Client: My target is a DUF3861 domain-containing protein from Alphaproteobacteria: MPYVYRITLKQVSDRRSQPVDGDVCEFQAANHDDILEIVTRTKHHAILPEQDVAAFCVGLKLLAEVVMRHREKPPFAEFWPHLGEFVRGIKATASPERASK

The starting nanobody is: QVQLQESGGGLVQAGGSLRLSCAASGRTLSILEMGWFRQAPGTEREFVAAIDWNSGSTYYADSVKGRFTISIDKAKNTVYLQMNSLKPEDTAVYYCAANTLQDLLTEYDYWGQGTQVTVSS

The predicted pose of the binder on its target:
């Protein structure tokens, strides 16, 4: 069974750095992976500054699930191998397995 | 999750051949790369060969280049290792491993239980 997440994007300031009670985009997204656990584990590695980890992990996992689902049709088909290469690169940097690159 | 099951190991004379198979099941759409590793008693596990699941590009350890060939059958979710010109030093437990989208930190995040290959002199 996949994990199901409620994703909420709320604007908290405008382009002039003034606080706003902004509009909200909310949706549900299924993912085969425990994204919250991935965020927690990735914070313990020095691959990104801590402030970038959650955005990177959540963004990548949400994007990857969508691309994988549509991987047989353009333009996702052309991107699918590159997404794989990128993820392999991240993993090789974080925890390399004896020169397998 | 991905489950990996190796087969094809056994006893063979030096100079002989064996073909290993590794069947993948579960979340096989997440597989980026499949690899073979081996470990002899008292040694570290070492890389043998890998194949990119999408492009089919192959990679080999220097010790097996020209003798071993890795290949895939994507319809069967199966990776093969054809081992020719086997030497006693190829004796090891051979493990199939998968590099998947599931993890962002561990390169090979799923492993089989291994199959013994023994090459007699």

How does it sit?

Consultant: All the structures and binding changes we discuss are computed, not measured. Numbering is sequential along each chain, without an antibody scheme.

CDR3 dominates the interface. Its Leu101 rests on target Trp80 and Val87, Leu104 nestles among target Ile38, Cys57 and Leu60, and several backbone groups hydrogen-bond to target Lys91. From CDR1, Arg27 pairs with target Asp33 and Leu32 covers target Gly84, Val87 and Arg88. In CDR2, Asp52 forms a salt bridge with that arginine.

Client: Binder Gln102 touches target Asp33, and Leu105 lies against target Arg41, His45 and Ala94. What is the impact of Gln102Ser+Leu105Val?

Consultant: Predicted binding strength increases, making this the current lead. Ser102 hydrogen-bonds to target Asp33, while Val105 meets target Thr42, His45 and Ala94 and bonds through its backbone to target Ser95. Shorter side chains may let the loop settle closer, though neither mutation is tested alone.

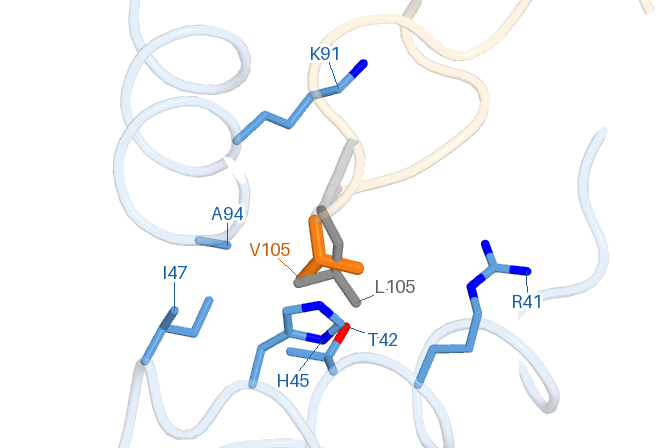
Leu105Val near target Arg41, Thr42, His45 and Ala94, with the old side chain gray, the new one orange and target residues blue. Only one of the repeated predictions is pictured each time, with dashes for its possible hydrogen bonds; some don't hold up in repeat predictions, and the text doesn't count them.

Client: Binder Asn99 touches target Arg88 and hydrogen-bonds to target Lys91, and Ser102 bonds to target Asp33. Would you expect Asn99Val+Ser102Val to help?

Consultant: No, it is predicted to hinder engagement. The valines touch target Lys91 and Asp33 respectively, but cannot form side-chain hydrogen bonds. That loss may outweigh a new backbone bond from Val102 to target Lys61.

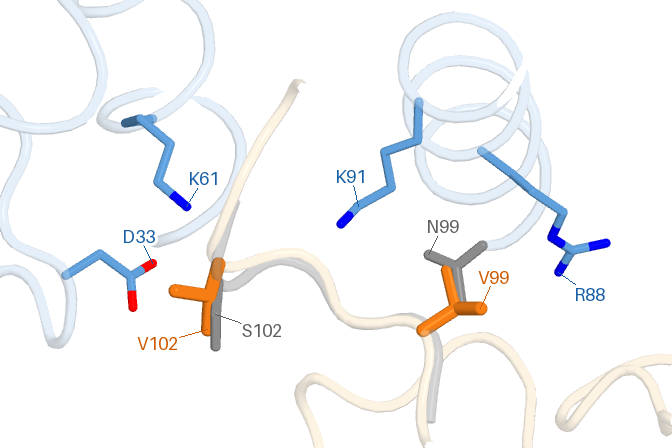
Asn99Val+Ser102Val with target Asp33, Lys61, Arg88 and Lys91.

Client: Binder Glu107 touches target Lys91 and Ala92 and bonds to the backbone of target Glu97 and Arg98, while Asn99 still bonds to target Lys91. Does Asn99Val+Glu107Arg sacrifice binding strength?

Consultant: No, predicted strength improves, and both mutations carry forward. Val99 rests on target Lys91, and Arg107 lies along target Ala92 and Arg98 despite the like charge. Binder Asp103 gains a backbone bond to target Lys91, and Leu104 reaches target Val87, so the loop may be seated better overall.

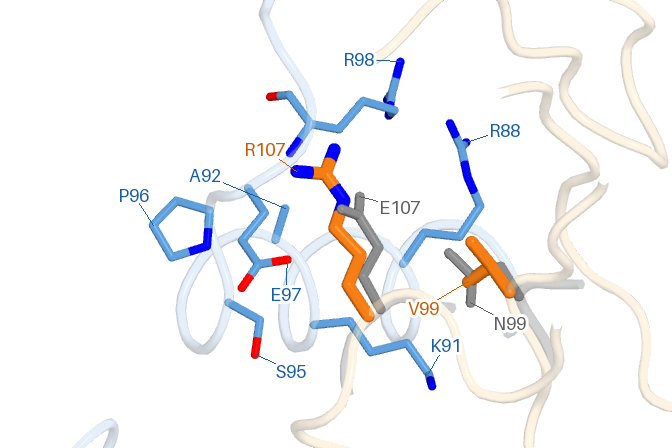
Asn99Val+Glu107Arg with target Arg88, Lys91, Ala92, Glu97 and Arg98.

Client: Binder Ser102 now only grazes target Asp33, Ile38 and Lys61, and Arg107 contacts target Ala92 and Arg98. Does Ser102Gln+Arg107Glu bring stronger binding than the current lead's?

Consultant: No, modelled binding weakens greatly. Gln102 touches target Asp33 and Glu107 gains a salt bridge to target Arg98, but binder Asp52, Tyr59 and Leu104 each lose a packing contact. Matching charges apparently cannot guarantee a better fit.

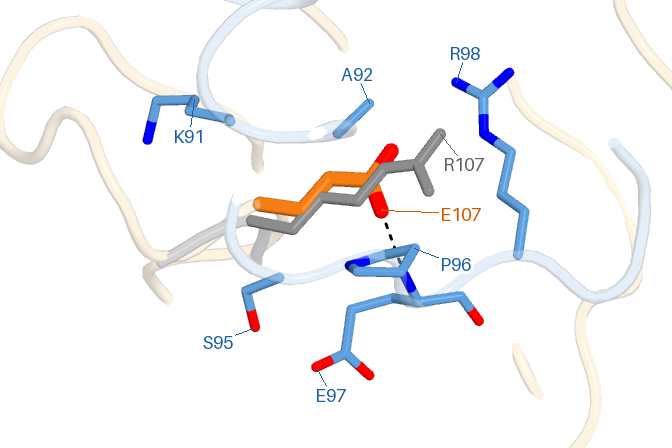
Arg107Glu with target Lys91, Ala92, Glu97 and Arg98.

Client: In CDR2, Asp52 pairs with target Arg88 and Asn54 touches target Pro81. Is the Asp52Glu+Asn54Phe variant a stronger binder?

Consultant: Yes, it is predicted to be stronger and becomes the current lead. Glu52 keeps the salt bridge, still near the like charge of target Glu85, while Phe54 covers target Trp80 and Pro81. Binder Arg107 also gains a backbone bond to target Lys91. An aromatic ring plausibly suits the nonpolar tryptophan and proline, though the mutations share the credit.

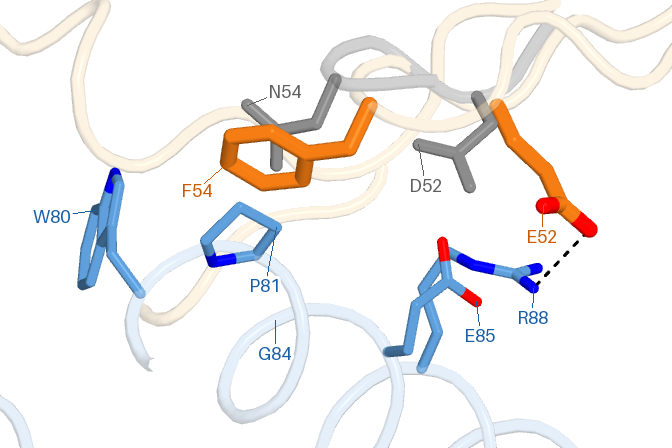
Asp52Glu+Asn54Phe with target Trp80, Pro81, Glu85 and Arg88.

Client: Binder Glu52 pairs with target Arg88, and Arg107 hydrogen-bonds to target Lys91 and the backbone of target Ser95 and Pro96. How does Glu52Asp+Arg107Phe affect binding?

Consultant: Computed binding strength decreases. Asp52 keeps the salt bridge with less packing, and Phe107 lies against target Lys91, Ala92 and Arg98 without those hydrogen bonds. A ring probably cannot replace arginine's polar hold on the target loop.

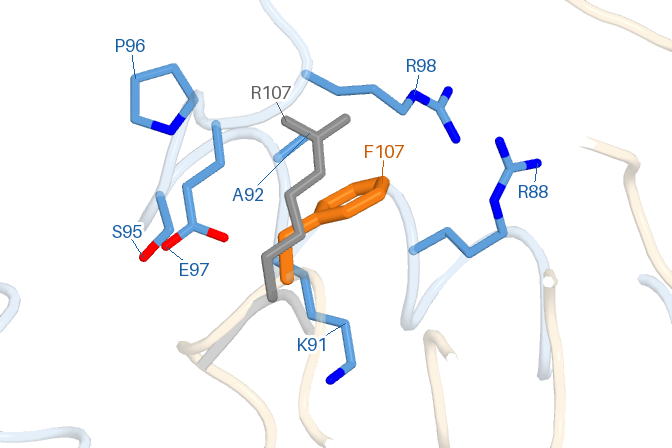
Arg107Phe with target Lys91, Ala92, Ser95, Pro96 and Arg98.

Client: Binder Val105 contacts target Arg41, Thr42, His45 and Ala94, and Arg107 holds that same loop. Should Val105Ser+Arg107Met help engagement?

Consultant: No, it is expected to hinder it. Ser105 retains only target His45, while Met107 touches target Lys91, Ala92 and Ser95 without hydrogen bonding. Lost packing and lost polar contacts may both contribute.

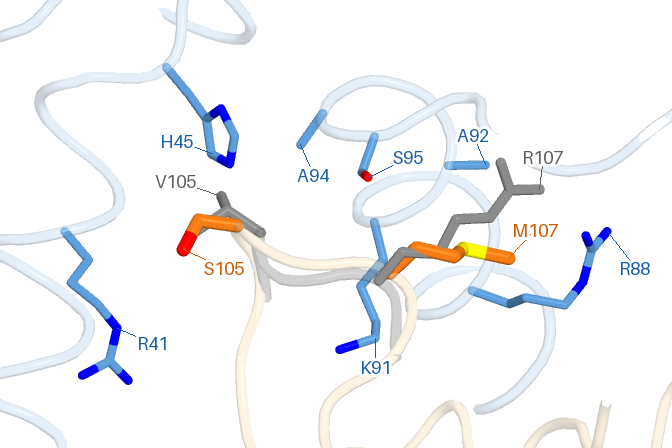
Val105Ser+Arg107Met with target Arg41, His45, Lys91, Ala92 and Ser95.

Client: Binder Leu32 covers target Gly84, Val87 and Arg88, and Phe54 covers target Trp80 and Pro81. Does Leu32Asp+Phe54Leu sacrifice strength?

Consultant: Yes, a great deal of predicted strength is lost. Asp32 trades its packing for a salt bridge to target Arg88, while binder Glu33 loses its own bridge there. Leu54 reaches only target Pro81. This helix face seems to need nonpolar cover more than another charge.

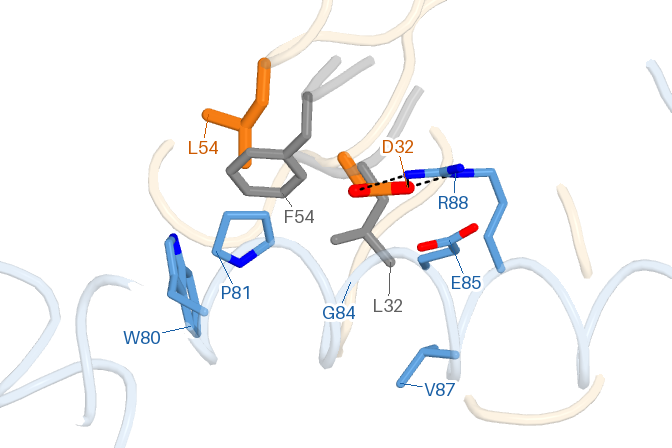
Leu32Asp+Phe54Leu with target Trp80, Pro81, Gly84, Val87 and Arg88.

Client: Binder Leu104 sits among target Ile38, Cys57, Leu60 and Val87, with Val105 against target Thr42, Ala94 and their neighbours. Does Leu104Ile+Val105Asn give stronger binding than the current lead's?

Consultant: No, predicted binding weakens. Ile104 contacts target Phe56 and Ile90 instead. Asn105 hydrogen-bonds to target Thr42 but loses target Ala94 and Ser95. Isoleucine's different branching may fit the pocket less well, or asparagine may be too polar next door.

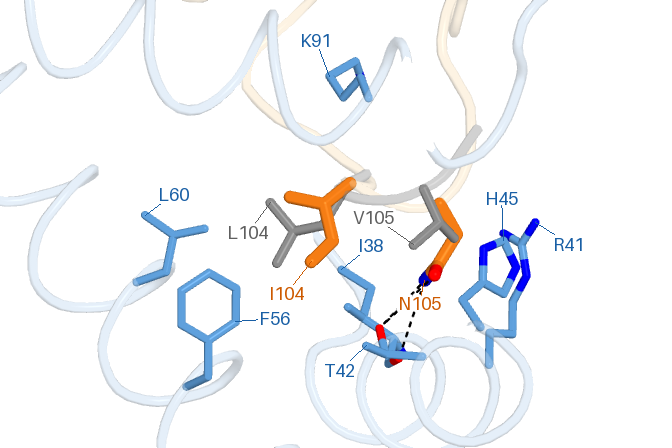
Leu104Ile+Val105Asn with target Ile38, Thr42, His45, Phe56 and Leu60.

Client: Binder Asp103 forms a salt bridge with target Arg41, beside Leu104 in its pocket. Is Asp103Lys+Leu104Tyr a stronger binder?

Consultant: No, it is modelled as weaker. Tyr104 keeps leucine's contacts and adds target Phe56 and Lys61, but Lys103 puts a positive charge beside target Arg41. Repulsion is a likely cost, though tyrosine's bulk could also matter.

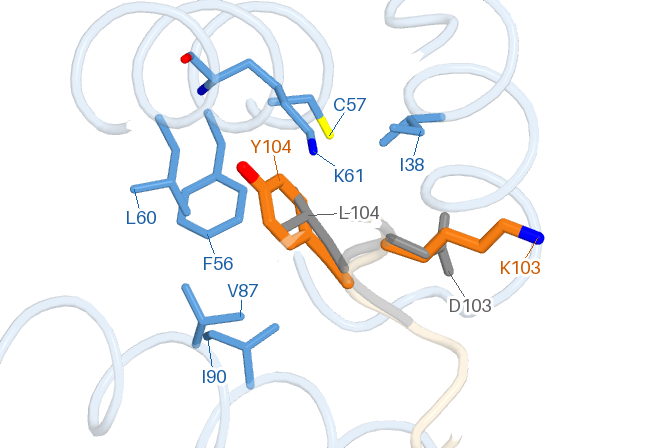
Asp103Lys+Leu104Tyr with target Ile38, Phe56, Cys57, Leu60, Lys61 and Val87.

Client: Binder Ser55 has no consistent target contact, and Tyr59 leans on target Arg98. What impact does Ser55Thr+Tyr59Thr have?

Consultant: Predicted strength is essentially unaffected, so the current lead stays. Thr55 just brushes target Glu85, and Thr59 target Arg98. The tyrosine's contact therefore looks dispensable.

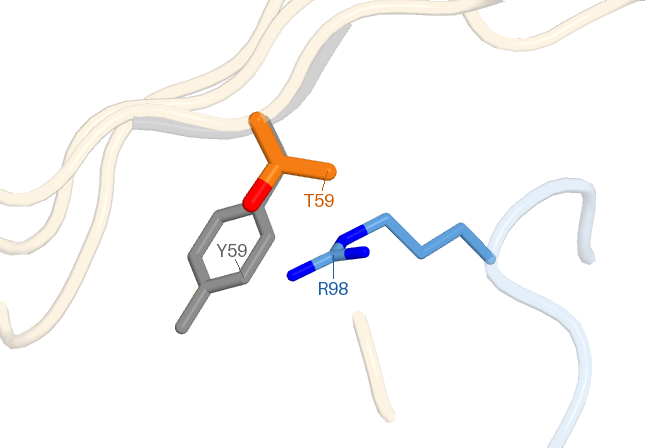
Tyr59Thr with target Arg98.

Client: With binder Leu32 on target Gly84, Val87 and Arg88, and Tyr59 on target Arg98, would you expect Leu32Glu+Tyr59Ile to help?

Consultant: No, it is predicted to hinder engagement severely. Glu32 keeps target Gly84 and Arg88 but loses Val87, and Ile59 scarcely reaches target Arg98. Since replacing Tyr59 is tolerated in the previous round, a charge at the nonpolar Leu32 site is the likelier cause.

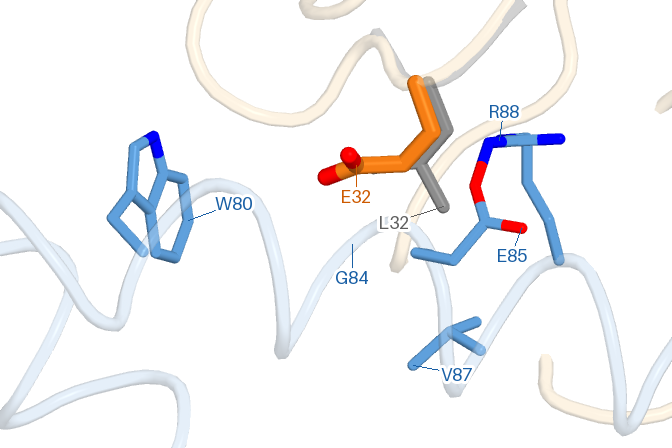
Leu32Glu with target Gly84, Glu85, Val87 and Arg88.

Client: Binder Leu32 and Phe54 cover the target helix from Trp80 to Arg88. Does Leu32Pro+Phe54Ala sacrifice binding strength?

Consultant: Yes, computed strength falls sharply. The variant cannot be placed reliably, so no contacts explain the result. On general chemistry, proline could distort CDR1, and alanine offers far less surface than phenylalanine.

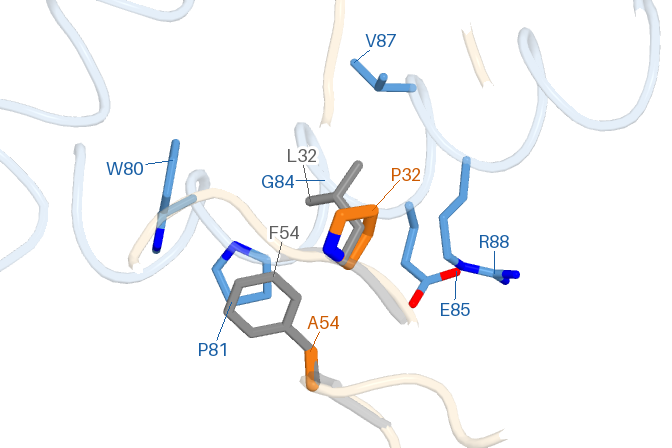
Leu32Pro+Phe54Ala laid onto the current lead's pose, with target Trp80, Pro81, Gly84, Val87 and Arg88.

Client: Binder Glu33 bridges to target Arg88 and Arg98, while Ser102 skims target Asp33 and Ile38. Does Glu33Asp+Ser102Leu bring about stronger binding?

Consultant: No, predicted binding weakens greatly. The binder's new Asp33 keeps both bridges, but its Glu52 loses the one to target Arg88. Leu102 presses on target Asp33. The shorter acid may disturb the charge network, and leucine may suit its charged neighbour poorly.

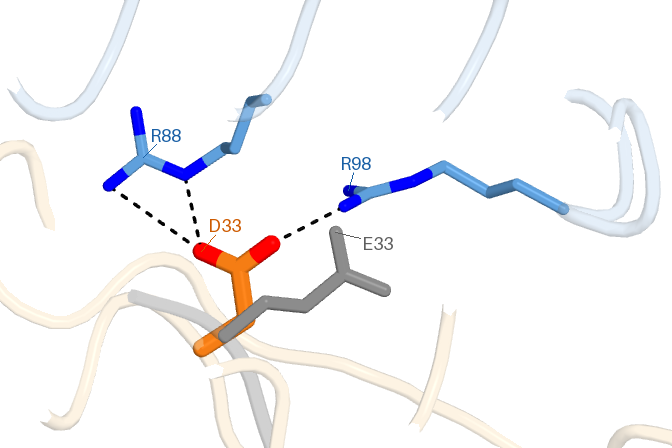
Glu33Asp with target Arg88 and Arg98.

Client: Binder Leu29 rests on target Arg71, and Ser102 again only skims the target. Is Leu29Ser+Ser102Leu a stronger binder?

Consultant: No, it is predicted to be far weaker. Ser29 hardly reaches target Met68, Arg71 or Trp80, Leu102 meets target Asp33, and Arg107 loses its backbone bond to target Lys91. Two large losses now cast suspicion on Leu102, although reduced CDR1 packing could contribute here.

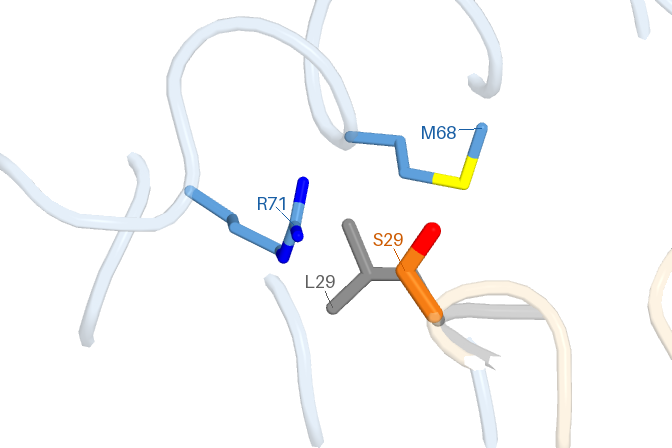
Leu29Ser with target Met68 and Arg71.

Client: Binder Leu101 lies on target Trp80 and Val87, and Asp103 pairs with target Arg41. Would Leu101Tyr+Asp103Trp help engagement?

Consultant: No, it is expected to hinder it. Tyr101 keeps leucine's contacts, and Trp103 spreads over target Glu37, Ile38 and Arg41. The salt bridge disappears, as does binder Arg107's backbone bond to target Lys91, and the added surface apparently fails to compensate.

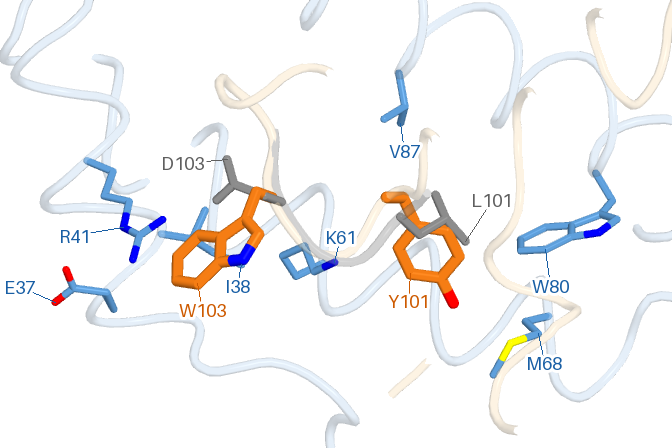
Leu101Tyr+Asp103Trp with target Glu37, Ile38, Arg41, Trp80 and Val87.

Client: Which design comes out best overall?

Consultant: The lead from round five, carrying Asp52Glu+Asn54Phe+Asn99Val+Gln102Ser+Leu105Val+Glu107Arg: QVQLQESGGGLVQAGGSLRLSCAASGRTLSILEMGWFRQAPGTEREFVAAIEWFSGSTYYADSVKGRFTISIDKAKNTVYLQMNSLKPEDTAVYYCAAVTLSDLVTRYDYWGQGTQVTVSS

Its predicted binding is far better than the starting design's, with moderate confidence in the modelled interface.

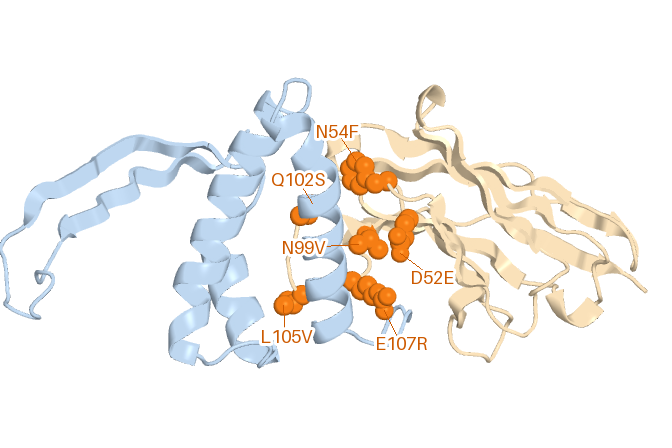
The whole final complex, with the target pale blue, the binder pale orange and side chains that differ from the start as orange spheres.

Client: So what does this target want from a binder?

Consultant: The mutations come in pairs, so individual preferences are inferences. The predictions favor nonpolar side chains fitted to the target's helices: Leu104 in the pocket by target Ile38 and Leu60, compact Val105 by target His45, and Leu32, Phe54 and Leu101 along the face bearing target Trp80 and Val87.

Around that core, they favor acids facing the target's arginines, with Asp103 at target Arg41, and Glu33 and Glu52 at target Arg88. CDR3's backbone and Asp109 hold target Lys91, with Val99 alongside. Binder position 102 fares best as a small serine, and 107 as an arginine that hydrogen-bonds to the target's loop backbone. Binder positions 55 and 59 appear more forgiving.

The predictions disfavor variants with acids or proline at binder position 32, larger residues at 102, no acid at 103, a reshaped 104, a polar 105, or smaller side chains at 29, 33 and 54. Above all, they argue against giving up nonpolar packing for an extra salt bridge.